Q: A tyrosine on a strand of the bacterial sulfur carrier protein ThiS sits amid the site this antibody Fv is modelled to cover. Here are the sequences.

Target: MRVRYGQQEYEFAERMSVRKLLERLGVLPETVVVVRNEEIVTEDEMLDINDEVELIRVVSGGRAGV

Starting design: VH: EVQLVESGGGLVRPGRSLRLSCTVSGFDLSISDMSWVRQAPGKGLEWISFIRNKNLEYTKEYAASVKGRFTISRDDSKNIAYLQMNSLKTEDTAVYYCTRGLYTILIGDNPETYGVWGQGTTVTVSS VL: DIQMTQSPSSLSASVGDRVTITCRTSQDIDDDLAWYQQKPGKAPKLLIFDASKLHTGVPSRFSGSGSGTVFTLTISSLQPEDFAAYYCQQYGSRPYTFGQGTRLEIK

Predicted starting complex, target first:
Amino acid sequence: MRVRYGQQEYEFAERMSVRKLLERLGVLPETVVVVRNEEIVTEDEMLDINDEVELIRVVSGGRAGV
Amino acid sequence: EVQLVESGGGLVRPGRSLRLSCTVSGFDLSISDMSWVRQAPGKGLEWISFIRNKNLEYTKEYAASVKGRFTISRDDSKNIAYLQMNSLKTEDTAVYYCTRGLYTILIGDNPETYGVWGQGTTVTVSS
Amino acid sequence: DIQMTQSPSSLSASVGDRVTITCRTSQDIDDDLAWYQQKPGKAPKLLIFDASKLHTGVPSRFSGSGSGTVFTLTISSLQPEDFAAYYCQQYGSRPYTFGQGTRLEIK
């Protein structure tokens, strides 16, 4: 599978769970949204060899109403 | 050509500190994840530390045997990875290797440069 | 920590023999296993990664198989240069532990 995160794209020649992918990359689950082939997926879902995956950083610019 | 060259090993007394360096060439350190692995005399391999690249936010990992005493770091502009070893013990006596991790492979990078090891540097901790 | 157990711990064989070394893990690690060769006084050399993928430049007589908790390294026809120590390493869960090693000696 191909995984895009930040400025780089990684290749994994095996299927793995979203949780395992994030652990391998050292990415905390709460910091990203995981998109598999244009569909949002959760930690327990599987990623297959041919999947196109993107990790989108959650922007936490939390502002009380101004 | 790919080279990883460890340096900074030596003979030291318990409780002292050493800083190991791993100078890399033939691949771009700034996109690489780097590990330190050690081998005590006549023993097997022990993974001890790992640092991810900038895109993965330089996150670090340590084995329990060294956590709190050793610090992994890097200077991408110099193509050098470091292992700061504090509060050294006699059981830290080993050959220390640096290696380019094979756990994440960048698309478009040369696969031959992953999982390569330096020649090692020897640390002896003795009274 | 994931415990890694290699068998046998040592093995004597002749040039031309087929050899199999086993690595067992205490937890399921999917395919996140590498095999290394180490000759005396030298750094380890990567042979196999992701359980079955041959690293570039490694002779095709080396092969890896297995998934989950049981993995094998096979050398189909031993050559003189294959007499060395062999280590498995898992990278499915931190810390990335090694097996204790298997010493392959010439008979």

How should I read the results?

A: Every structure and binding outcome is computed, and nothing is measured. HC and LC mark the antibody's heavy and light chains, each numbered sequentially. That tyrosine is target Y10. Each trial is compared with the current lead, initially the starting design.

Q: So if I introduce HC T104I + LC G92Q, does predicted binding go down?

A: Yes, it drops. HC T104 in CDR-H3 rests against target Y10 and F12, while LC G92 grazes target K20 and E23. Both replacements add bulk, which may crowd the interface, but the variant has no reliable pose to inspect.

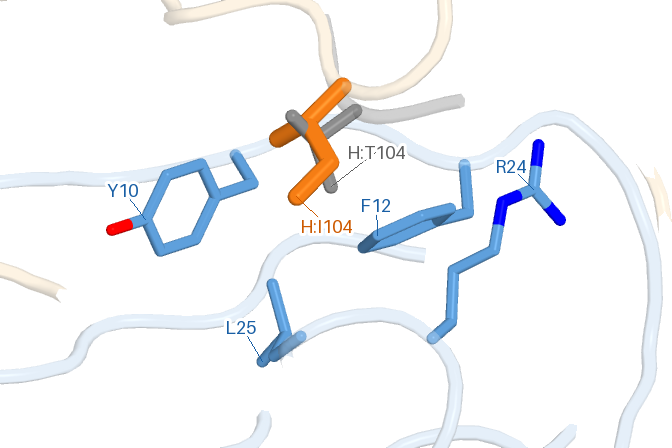
HC T104I near target Y10, F12, R24 and L25, with the old side chain gray, the new one orange and the target blue. These views use one predicted model apiece and draw its polar contacts as dashes; the discussion ignores those that don't recur across predictions.

Q: Briefly: HC T104P + HC I107V and predicted binding?

A: Improves it, making this the current lead. HC P104 keeps target Y10 and trades F12 for L25. HC V107 retains the contacts with target R2, E9, Y10 and E11, including a backbone hydrogen bond to E9. Proline may stiffen the loop, though either replacement could be responsible.

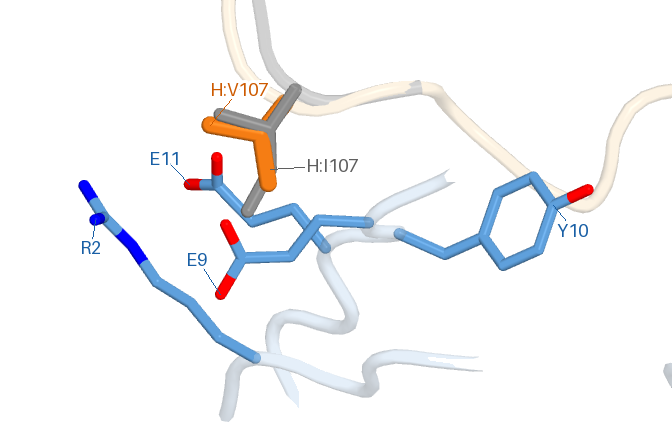
HC I107V beside target R2, E9, Y10 and E11.

Q: What's the predicted effect of HC N55D + HC V107I on binding?

A: Strongly negative, with no dependable pose. HC N55 in CDR-H2 hydrogen-bonds to target Y10, R57 and the backbone of Y5 and Q7. Aspartate lacks its side-chain donor and is the likelier cause, since HC I107 merely restores the starting residue.

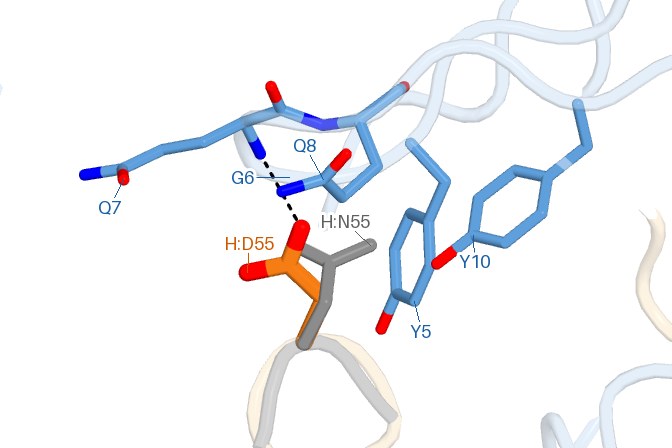
HC N55D among target Y5, G6, Q7, Q8 and Y10.

Q: With HC R52V + HC L56W, does predicted binding fall?

A: Yes, sharply, and the pose becomes uncertain. Valine cannot make HC R52's hydrogen bond to the target R24 backbone. Tryptophan may also be too large where HC L56 meets target Y5 and L25.

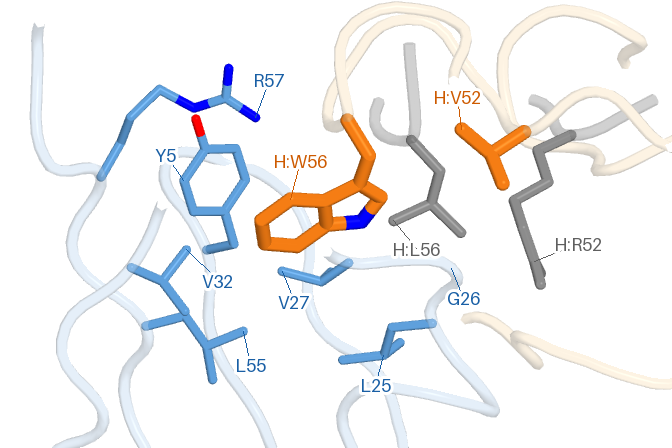
HC L56W + HC R52V near target Y5, L25, G26, V27 and R57.

Q: Briefly: HC I31L + LC D31R and predicted binding?

A: No real effect, so the current lead stays. HC 31 only brushes target Q8 either way. LC R31 gives up a salt bridge to target K20 but removes a like charge near target E14, and these may cancel.

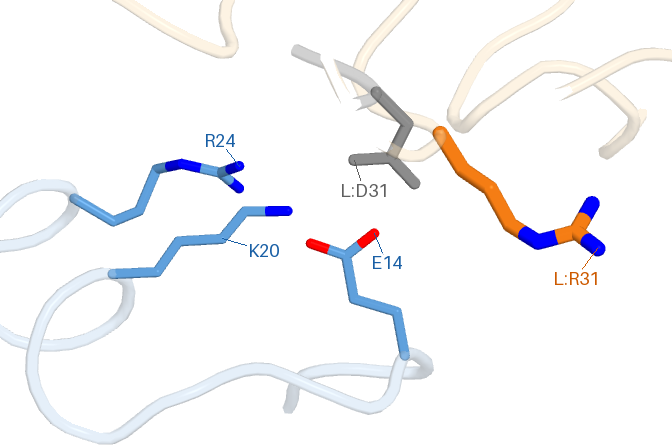
LC D31R near target E14, K20 and R24.

Q: How do HC N53Q + HC L102I affect predicted binding?

A: Positively, and both carry forward. HC N53 hardly reaches target Y10, whereas the longer glutamine lies against it and forms a hydrogen bond. HC 102 has no consistent target contact before or after, though an indirect contribution remains possible.

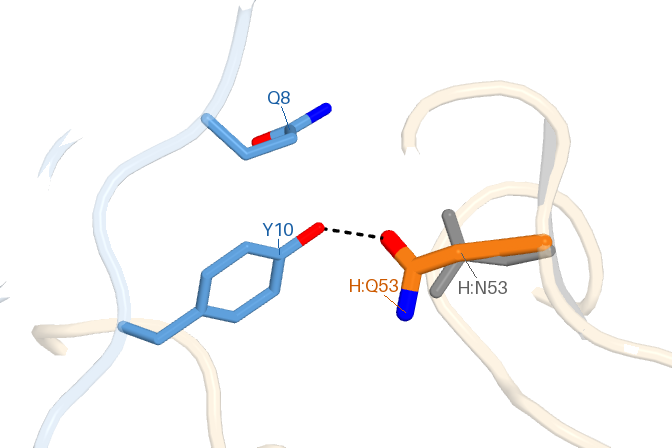
HC N53Q beside target Q8 and Y10.

Q: If I introduce HC G108E + LC Y91W, does predicted binding go down?

A: Yes, steeply, leaving no trustworthy pose. HC G108 skims target E11, so glutamate could bring charge repulsion. LC Y91 skims target R24, where tryptophan may not fit.

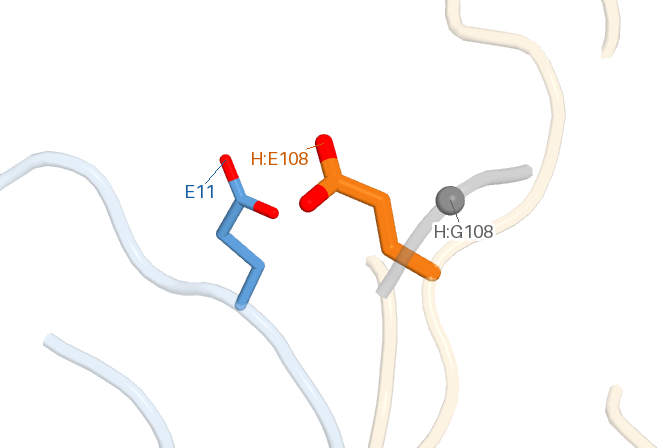
HC G108E near target E11, with the variant laid onto the earlier design's pose.

Q: Briefly: HC L56K + LC D31G and predicted binding?

A: Impairs it greatly, and no clear pose emerges. Lysine puts a charge where HC L56 meets the nonpolar surfaces of target Y5 and L25, while glycine removes LC D31's salt bridge to target K20. Either could hurt.

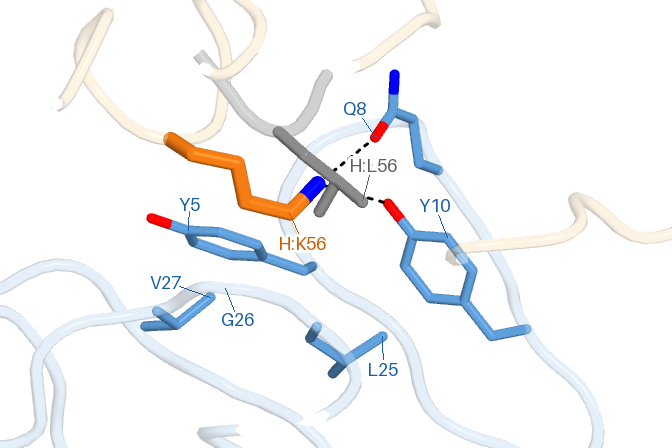
HC L56K near target Y5, Y10, L25 and V27.

Q: What's the predicted effect of HC N55H?

A: Negative. Histidine keeps the hydrogen bond to the target Y5 backbone and leans on Y5, Q8 and Y10, but loses the bonds to Q7, Y10 and R57. The ring apparently cannot match the small amide's geometry.

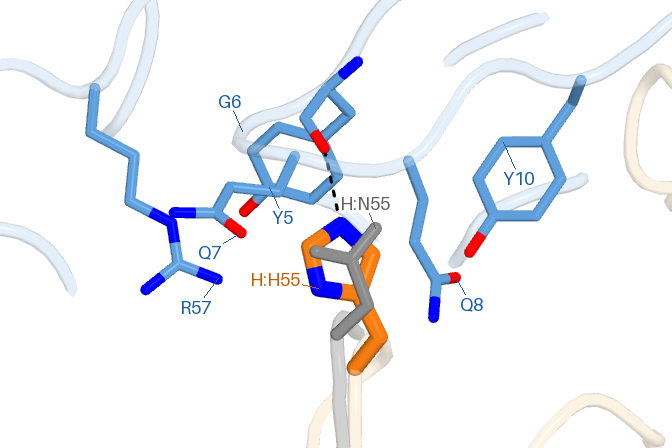
HC N55H among target Y5, Q7, Q8, Y10 and R57.

Q: With HC N55L + LC D30E, does predicted binding drop?

A: Yes, heavily, with the pose unresolved. Leucine cannot form HC N55's side-chain hydrogen bonds. LC E30 keeps the charge that pairs with target K20, so leucine seems the likelier cause.

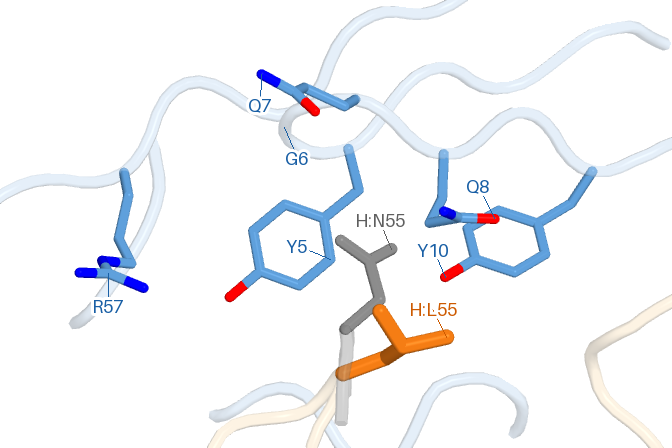
HC N55L among target Y5, Q7, Q8, Y10 and R57.

Q: Briefly: HC L56T + LC D31S and predicted binding?

A: Impairs it severely. The shorter HC T56 keeps target Y5 but loses L25, and LC S31 loses the salt bridge to target K20. HC R52 and HC N55 each drop a hydrogen bond too, suggesting that CDR-H2 sits less snugly.

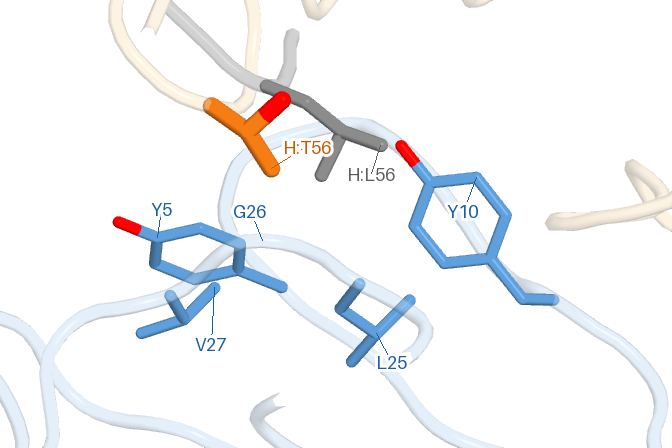
HC L56T near target Y5, Y10, L25 and V27.

Q: What do HC I31L + HC N55R do to predicted binding?

A: The effect is strongly negative, with no credible pose. HC I31L, at the edge of target Q8, appeared earlier in a neutral pair. That points to arginine, probably too long for HC N55's niche and possibly repelled by target R57.

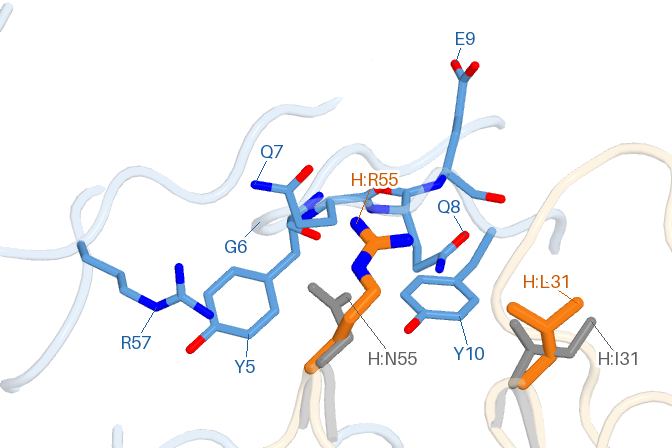
HC N55R + HC I31L near target Y5, Q8, Y10 and R57, with the variant laid onto the earlier design's pose.

Q: If I introduce HC L106P, does predicted binding go down?

A: Yes. Like leucine, proline touches target Q8 and Y10, but HC Q53 loses its hydrogen bond to Y10 and HC R52 its hold on target R24 and L25. Proline may shift the loops, despite some new LC contacts.

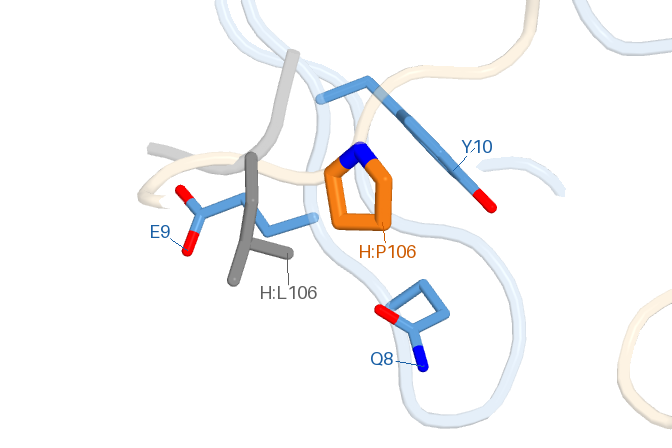
HC L106P beside target Q8, E9 and Y10.

Q: Briefly: HC N55E + HC L56F and predicted binding?

A: Little effect, so neither is kept. HC E55 loses the hydrogen bonds to target Y5 and Y10 but gains a salt bridge with R57. HC F56 touches target Y5, Y10 and V27, where leucine touched Y5 and L25. Gains and losses may balance.

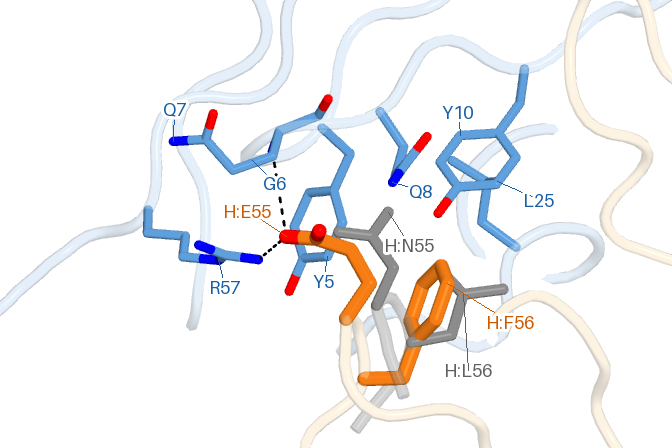
HC N55E + HC L56F near target Y5, Q7, Y10, L25 and R57.

Q: What's the predicted effect of HC R52K?

A: Neutral, leaving the current lead in place. Lysine keeps the hydrogen bond to the target R24 backbone but loses contact with L25 and G26. A long, positive donor seems sufficient.

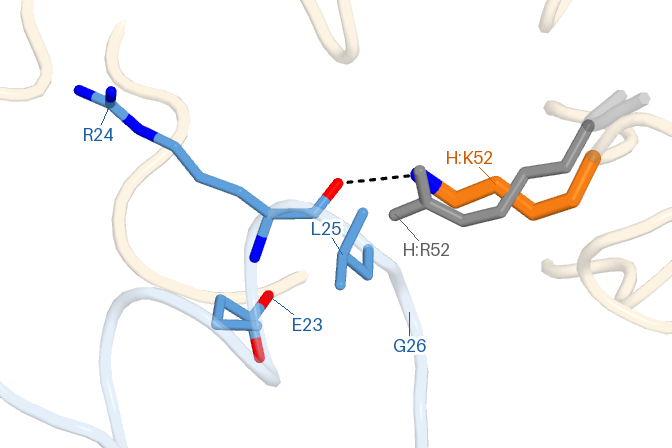
HC R52K beside target E23, R24, L25 and G26.

Q: With HC V107P + LC R94S, does predicted binding fall?

A: Yes, a long way, and the pose is unreliable. Proline lacks the backbone NH that may secure HC V107's pairing with target E9. Serine removes LC R94's salt bridge to target E23. Their shares cannot be separated.

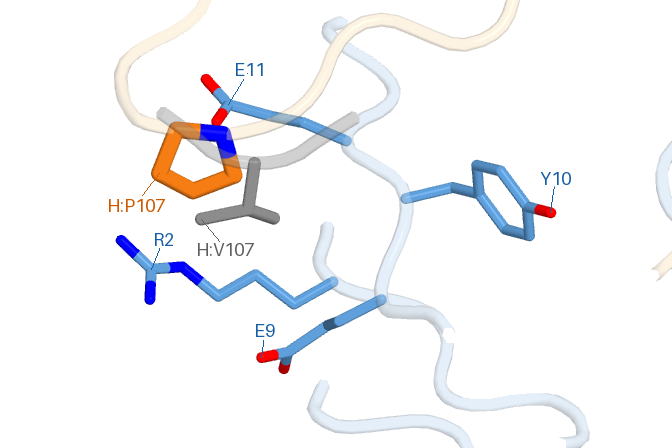
HC V107P near target R2, E9, Y10 and E11, with the variant laid onto the earlier design's pose.

Q: Briefly: HC L56F and predicted binding?

A: Improves it, and this becomes the current lead. Phenylalanine keeps target Y5 and L25 and adds Y10 and V27, apparently filling the hydrophobic patch better. HC R52's hydrogen bonding shifts to the backbone of target L25 and G26. The gain implies that HC N55E cancelled this benefit earlier.

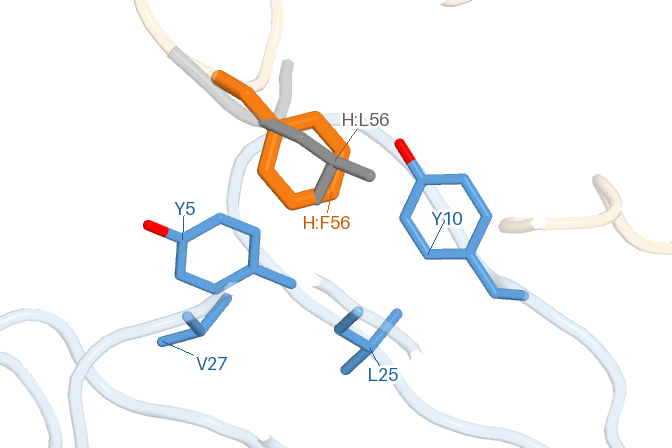
HC L56F among target Y5, Y10, L25 and V27.

Q: Which design is best overall?

A: That one, carrying HC N53Q + HC L56F + HC L102I + HC T104P + HC I107V. It has a confidently modelled interface and is predicted to bind far better than the starting design.

Final design: VH: EVQLVESGGGLVRPGRSLRLSCTVSGFDLSISDMSWVRQAPGKGLEWISFIRQKNFEYTKEYAASVKGRFTISRDDSKNIAYLQMNSLKTEDTAVYYCTRGIYPILVGDNPETYGVWGQGTTVTVSS VL: DIQMTQSPSSLSASVGDRVTITCRTSQDIDDDLAWYQQKPGKAPKLLIFDASKLHTGVPSRFSGSGSGTVFTLTISSLQPEDFAAYYCQQYGSRPYTFGQGTRLEIK

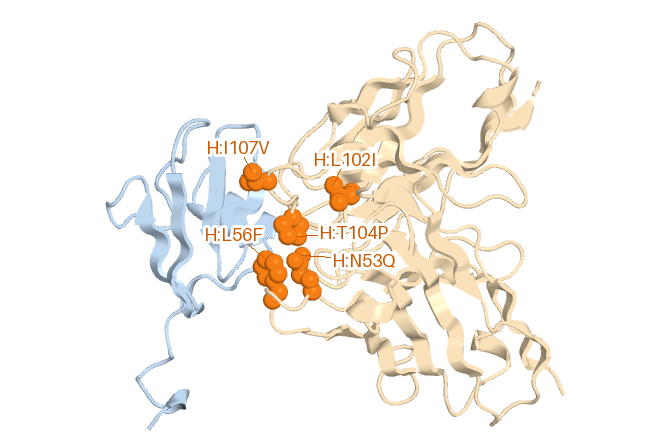
The final complex, with the target pale blue, the binder pale orange and side chains that differ from the start as orange spheres.

Q: What does this target want from a binder?

A: The predictions favor surrounding target Y10: phenylalanine at HC 56, proline at HC 104 and leucine at HC 106 for packing, with glutamine at HC 53 and asparagine at HC 55 for hydrogen bonds. They also favor backbone pairing of HC I105 and HC V107 with target E11 and E9, and arginine or lysine at HC 52. LC D30, D31 and D32 complement target K20 and R24, although a pair containing LC D31R is tolerated.

They disfavor replacing HC N55 or putting proline at HC 106. Lysine, threonine or tryptophan at HC 56, proline at HC 107 and glutamate at HC 108 also look risky, though each appears only alongside another replacement.